Target, a DUF732 domain-containing protein from an unclassified Mycobacterium: MFTNRFTKSIAATALAAGTLGLATIVGTGAAQAESVDDSFVTTLAQAGIPQIKPEFEIMAGHAVCQNLDEGTTNPDRVLASFVAKRVFATYEQNRAMIVASMTAYCPQYLPQLHS

Starting binder, a 126-residue nanobody: EVQLVESGGGLVQPGGSLRLSCAASGRTFSSLNMAWYRQAPGKGRELVAGIDIDGDTYYADSVKGRFTISRDNAKNTLYLQMNSLRPEDTAVYYCAARSPNPYMVLLVTSRNAAYWGQGTLVTVSS

Co-folded model of the target and the binder:
Amino acid sequence: MFTNRFTKSIAATALAAGTLGLATIVGTGAAQAESVDDSFVTTLAQAGIPQIKPEFEIMAGHAVCQNLDEGTTNPDRVLASFVAKRVFATYEQNRAMIVASMTAYCPQYLPQLHS
Amino acid sequence: EVQLVESGGGLVQPGGSLRLSCAASGRTFSSLNMAWYRQAPGKGRELVAGIDIDGDTYYADSVKGRFTISRDNAKNTLYLQMNSLRPEDTAVYYCAARSPNPYMVLLVTSRNAAYWGQGTLVTVSS
């Protein structure tokens, strides 16, 4: 009896979540932007990052992407800077911030994060 | 408000050196993250080097080993020492700044800078 061989396409598990995106075309651009920001803030809260003001977190998420867009740094270097400056108390919190920022605002850079 | 005024541009031969200055006035200089940008004719503005309030520096790959950014908080002045100059370094050089915030350890970027100088022209030509 083969489990047959569940293909190793990890994409299969991720795709189920991805197809939901098609069904969420509900509003206009403004509503879509708010949904992304809300998801970003929720993700940070679930990672245990202290909540001060959502607008500061959202601004910082965009700034991560702006620095990556400049072409003079990469996600590993951005993470190293956050860790070195102890922006958050733990490595895991700093990493969660960087991953959440890219996921929300510049997912094209996610493959460049190796740490 | 912050006003930034660059100086030290001019004509220099390939292989030469030049030191740019950026005088800051207004709010406390030591509380500003700062950067040098440049714009060559017909091209977009690009980051050259940055320095934060802790003195940590960053450089574009094209200038690493040749250019040195530094700051003198006592004189409210940002510097760019440019050595081994090449014709492709010809550009208008701009000083840029912003205040840090709790989450903004990152470098000054063209989209997050709050203050810009007027620019100073550097021409590298024989």

The site was a mostly helical surface. Target residues A60, A63, V64, V78, F82, V87 and F88 formed a hydrophobic patch, bordered by Q66, N67 and E70 and the positive R77 and K85. The nanobody covered the patch with its CDR3 loop, while aspartates in CDR2 paired with target K85.

Residues are numbered sequentially along each chain, not by an antibody scheme. All structures and outcomes here are computed predictions, unverified by experiment. Each mutant was built on the baseline, the best design so far.

## Mutant 1: D54W

Binder D54 formed a salt bridge with target K85. With D54W, the nanobody was predicted to grip more loosely than the baseline. No reliable pose emerged, but losing the charge pair may have been the cost.

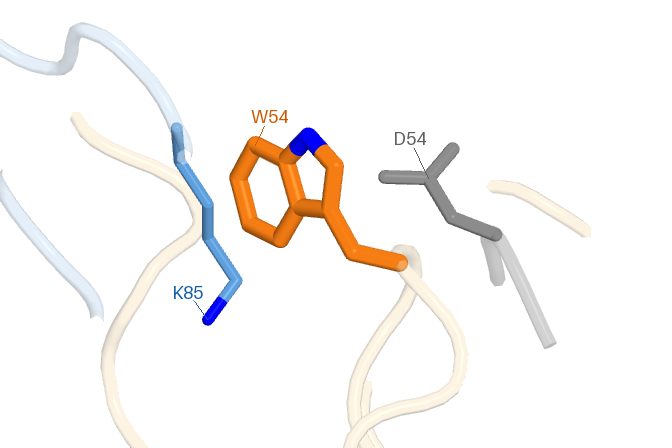
D54W beside target K85, with the old side chain gray, the new one orange and the target blue. These views use one predicted model apiece and draw its polar contacts as dashes; some don't hold up in repeat predictions, and the text doesn't count them.

## Mutant 2: L107G

Binder L107 made a backbone hydrogen bond to target N67. The prediction was that L107G weakened binding, with the pose left uncertain. Glycine can still make that bond, so its flexibility or missing side chain was the likelier problem.

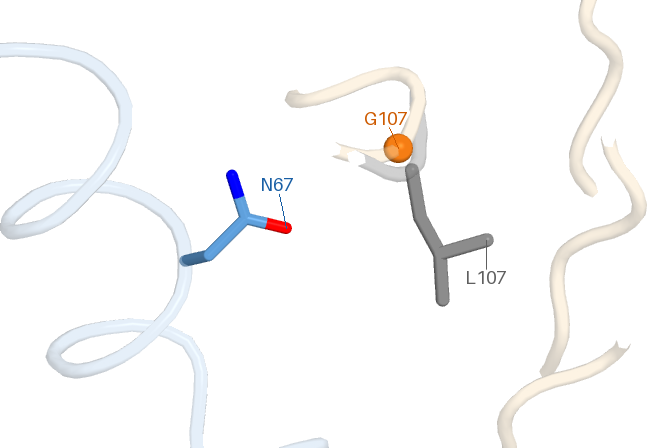
L107G beside target N67.

## Mutant 3: Y103F+L106Y

Binder Y103 rested against target F56, E57 and F88, and L106 against target A63, V64, N67, V78 and F82. Introducing Y103F+L106Y lowered predicted binding and gave no clear pose. Tyrosine may have crowded the patch, though the two effects could not be separated.

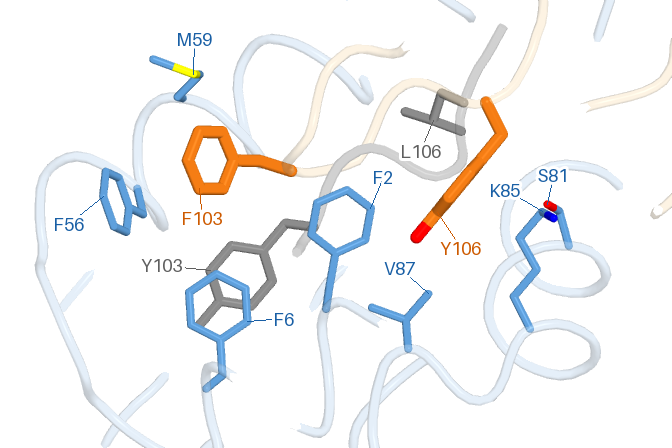
Y103F+L106Y with target residues including F56, M59, S81, K85 and V87.

## Mutant 4: T109H+S110K+R111T

Binder T109 touched target N67 and E70, S110 hydrogen-bonded to target E70, and R111 met target Q66 and formed a salt bridge with D69. After T109H+S110K+R111T, the modelled grip was looser. With no dependable pose, disruption of this polar edge was only a plausible explanation.

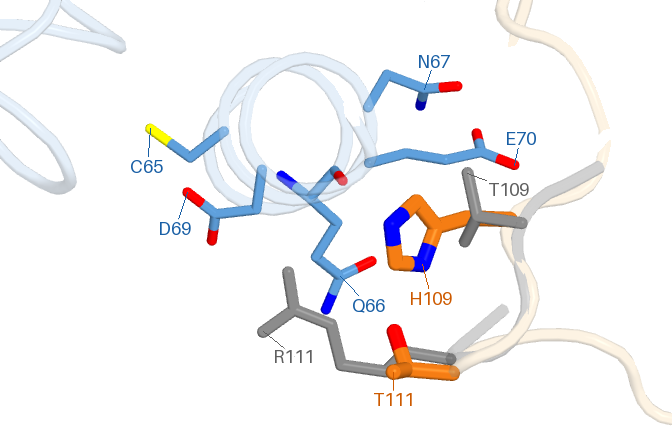
T109H and R111T near target Q66, N67, D69 and E70.

## Mutant 5: S110T

Binder S110 held target E70 through backbone and side-chain hydrogen bonds. S110T was expected to leave binding about unchanged. Threonine preserved that bonding, presumably because it also carries a hydroxyl. Binder P102 gained contact with target F56, and binder L106 lost target N67. The starting design remained the baseline.

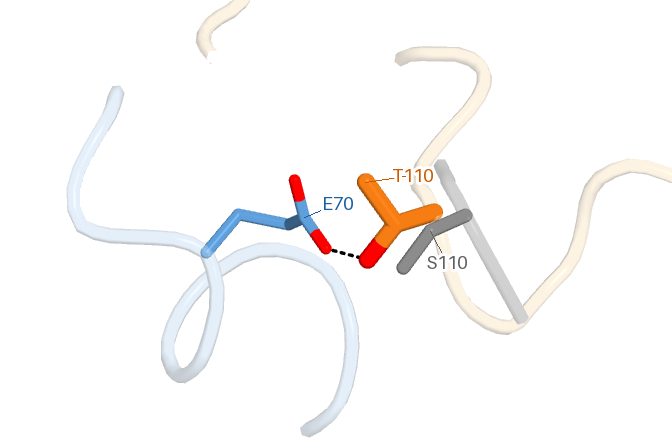
S110T beside target E70.

## Mutant 6: M104P+L107F

Binder M104 lay against target A60 and A63, and L107 had its backbone bond to target N67. Introducing M104P+L107F raised predicted binding, and both mutations entered the baseline.

F107 kept the bond, while P104 made no lasting contact. Binder P102 and Y103 picked up target F56 and V87, respectively. Binder L47 left target T72, and binder K64 no longer sat near the like-charged target R77. Proline may have stiffened the loop usefully, or phenylalanine may have supported it better, but neither was introduced alone.

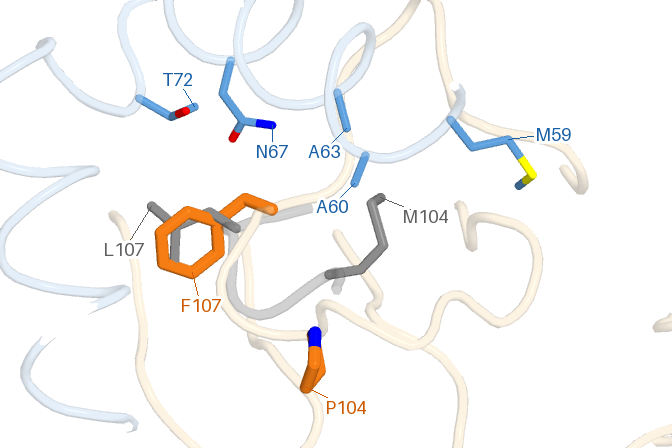
M104P+L107F with target M59, A60, A63, N67 and T72.

## Mutant 7: L106Y

Binder L106 now nestled among target A63, V64, N67 and F82. Once L106Y was made, the predicted grip was far looser and the pose unresolved. As mutant 3 had suggested, this largely hydrophobic spot probably could not accommodate a bigger ring with a polar tip.

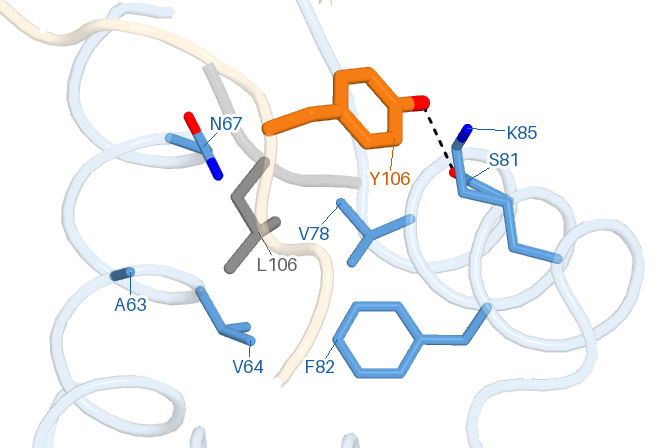
L106Y among target residues including A63, V64, N67, V78 and F82.

## Mutant 8: F107G

Binder F107 carried the backbone bond to target N67. F107G was predicted to weaken binding greatly, and no convincing pose remained. Glycine had now fared poorly against both leucine and phenylalanine, suggesting that a substantial side chain helped hold this backbone in place.

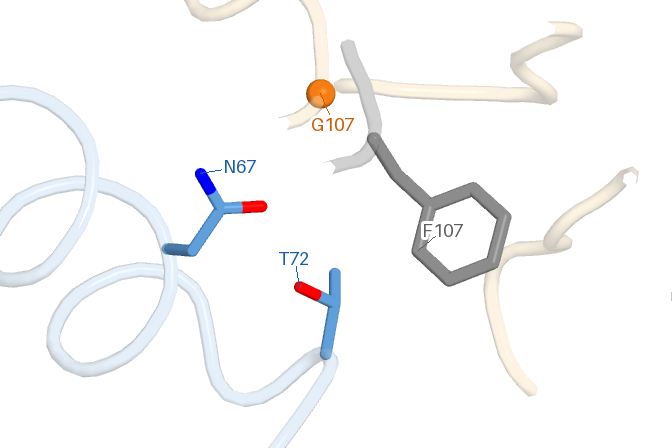
F107G near target N67 and T72.

## Mutant 9: S110I

In this baseline, binder S110 made a backbone hydrogen bond to target E70. Introducing S110I sharply lowered computed binding, leaving the placement uncertain. Threonine had been tolerated earlier, so branching alone seemed an unlikely cause. A branched side chain with no hydroxyl may have suited the neighboring glutamate poorly.

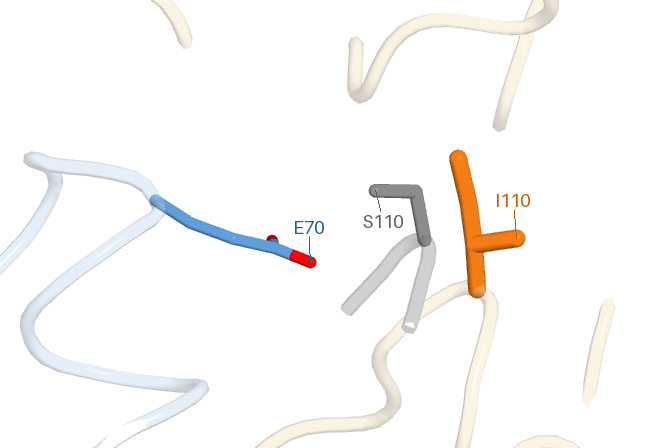
S110I beside target E70.

## Mutant 10: T109V+R111T

Binder T109 touched target Q66, N67 and E70, while R111 touched target Q66 and paired with D69. With T109V+R111T, the nanobody was expected to hold on far more loosely. Its contacts could not be trusted, and either the lost hydroxyl at 109 or the lost arginine could have mattered.

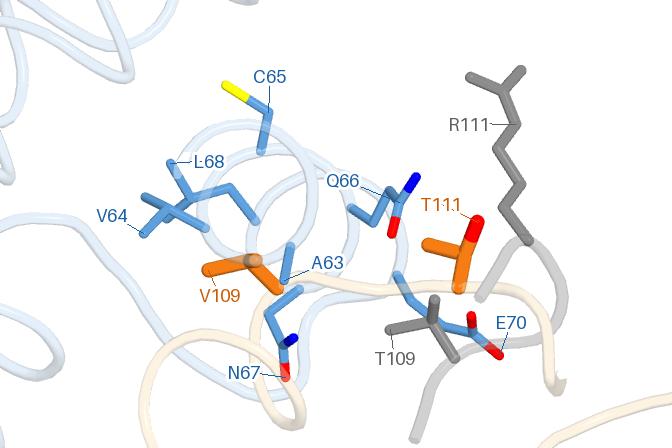
T109V+R111T laid onto the baseline pose, near target Q66, N67 and E70.

## Mutant 11: D54W+S110Y+R111K

Binder D54 and R111 formed salt bridges with target K85 and D69, respectively, and S110 had its backbone bond to target E70. The prediction was that D54W+S110Y+R111K strengthened binding, and all three were carried forward.

W54 leaned on target K85, Y110 kept the backbone bond, and K111 retained contact with target Q66 but lost the salt bridge. Binder V105 gained target S81, while binder D52 stopped pairing with target K85. Tryptophan can lie along the hydrocarbon stem of a lysine, which may have offset the lost charges. Yet D54W alone had hurt the starting design, so any benefit apparently depended on other mutations.

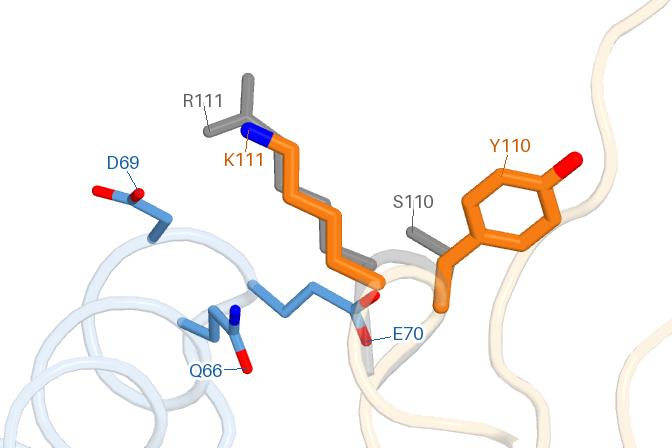
S110Y and R111K with target Q66, D69 and E70.

## Mutant 12: F107S+T109Y+N112H

Binder F107 bonded to target N67 and touched T72. Binder T109 sat against target Q66, N67 and E70, and N112 only grazed target A63, Q66 and N67. Introducing F107S+T109Y+N112H cut predicted binding steeply, with no settled pose. Shrinking 107 or crowding the polar edge could each have contributed.

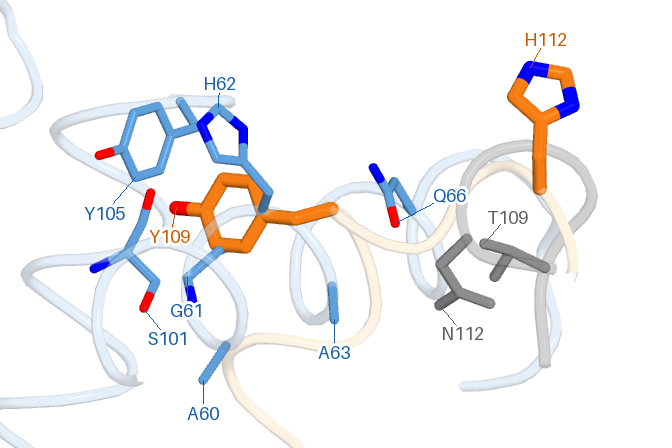
T109Y and N112H laid onto the baseline pose, with target residues including A60, H62, A63 and Q66.

## Mutant 13: T109P

Here binder T109, next to target Q66, N67 and E70, changed alone. After T109P, the modelled grip was much looser and the pose doubtful. Proline removes both the hydroxyl and the backbone NH, and may have distorted the stretch that bonded to target N67 and E70.

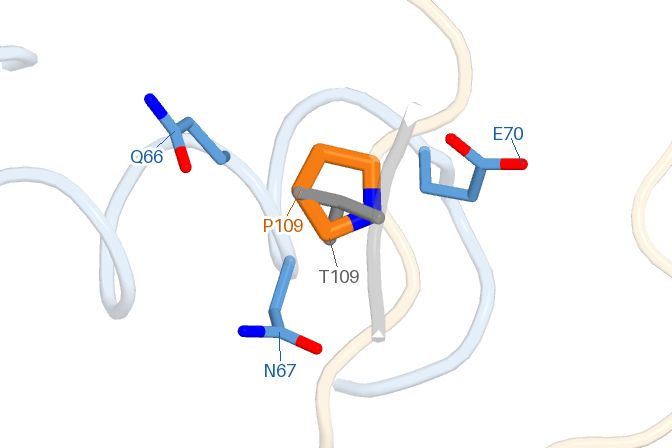
T109P beside target Q66, N67 and E70.

## Mutant 14: P100G

Binder P100, in CDR3, had no consistent contact with the target. P100G was predicted to strengthen binding and joined the baseline.

G100 made no steady contact either, but its neighbors shifted. Binder Y103 traded target E57 for F82, P104 gained target S81 and F82, and V105 lost target F82 and K85. A freer backbone probably let the loop settle differently over the hydrophobic patch.

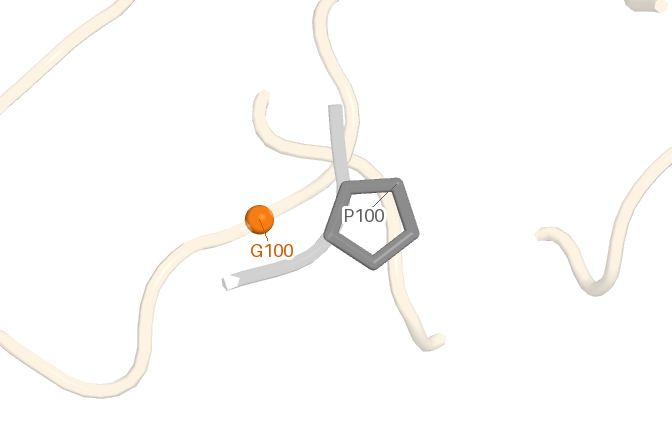
P100G, with no target residue close enough to be drawn.

## Mutant 15: W54D+P104L+Y110S

Binder W54 lay on target K85, P104 touched target S81, F82, K85 and V87, and Y110 bonded to target E70. Introducing W54D+P104L+Y110S greatly lowered expected binding and yielded no credible pose. Losing proline's shape or either aromatic side chain could have been responsible.

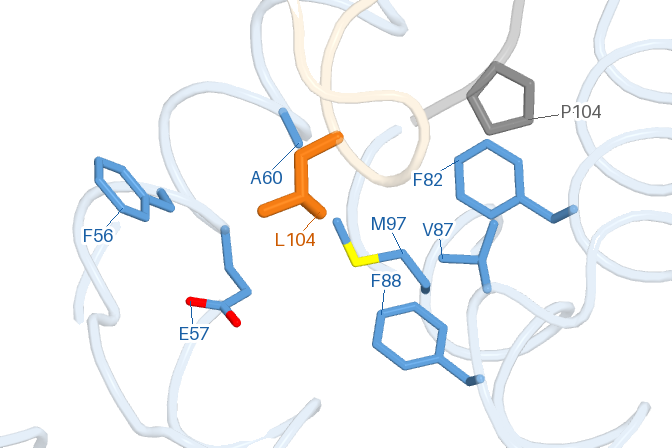
P104L laid onto the baseline pose, with target residues including F56, A60, F82, V87 and F88.

## Mutant 16: F107Y

Binder F107 now rested against target R77 while keeping its bond to N67. With F107Y, the predicted grip was far looser. Burying the added hydroxyl may have been costly, but the pose was too uncertain to explain so large an effect.

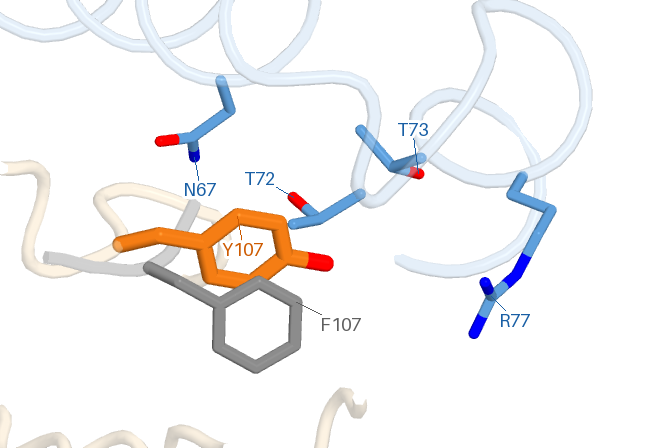
F107Y with target N67, T72, T73 and R77.

## Mutant 17: Y58F+T109V

Binder Y58, in CDR2, touched target T72, and T109 still met target Q66, N67 and E70. Y58F+T109V was expected to weaken binding severely, and its contacts were unresolved. Each mutation removed a hydroxyl. T109V also appeared in mutant 10, making it a suspect, although it was never tested alone.

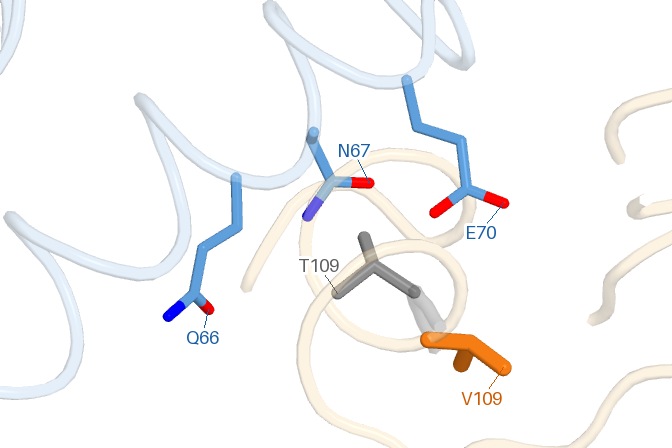
T109V laid onto the baseline pose, beside target Q66, N67 and E70.

## Mutant 18: Y58I+F107L

Binder Y58 contacted target T72, and F107 contacted target N67 and R77. Introducing Y58I+F107L sharply reduced predicted binding, without a reliable pose. Both replacements were hydrophobic, so the flat shape of one or both lost rings may have mattered.

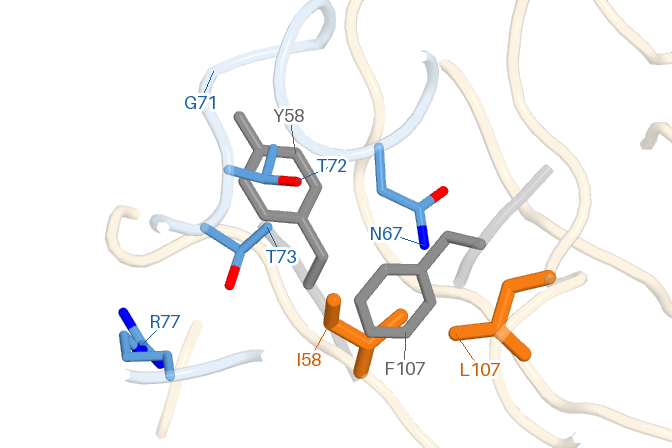
Y58I+F107L with target N67, G71, T72, T73 and R77.

## The final design

The best design was mutant 14, carrying D54W+P100G+M104P+L107F+S110Y+R111K. It was predicted to bind far better than the starting nanobody, with a confidently modelled interface.

Final sequence: EVQLVESGGGLVQPGGSLRLSCAASGRTFSSLNMAWYRQAPGKGRELVAGIDIWGDTYYADSVKGRFTISRDNAKNTLYLQMNSLRPEDTAVYYCAARSGNPYPVLFVTYKNAAYWGQGTLVTVSS

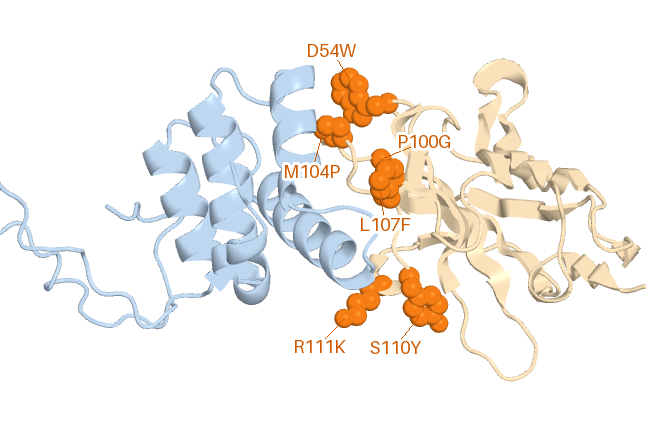
The final complex, with the target pale blue, the binder pale orange and the mutated side chains as orange spheres.

## What this target wants

The predictions favored a hydrophobic CDR3 segment, Y103, P104, V105 and L106, over the target patch around A60, A63, V64, V78 and F82. Loop shape appeared to matter too, since glycine at binder position 100 helped without a steady contact of its own.

At the polar edge, they favored backbone hydrogen bonds from binder 107 and 110 to target N67 and E70, with phenylalanine at 107, threonine at 109 and a hydroxyl-bearing residue at 110. Binder Y37 and N112 added hydrogen bonds to target E70 and Q66. In CDR2, aromatic W54 and acidic D56 shared target K85, T57 made a backbone bond to target R77, and Y58 covered target T72.

The clearest things to avoid in the binder, each predicted to weaken binding on its own, were tyrosine at 106, glycine or tyrosine at 107, proline at 109 and isoleucine at 110. Tryptophan at 54 was favored only in combination with other mutations.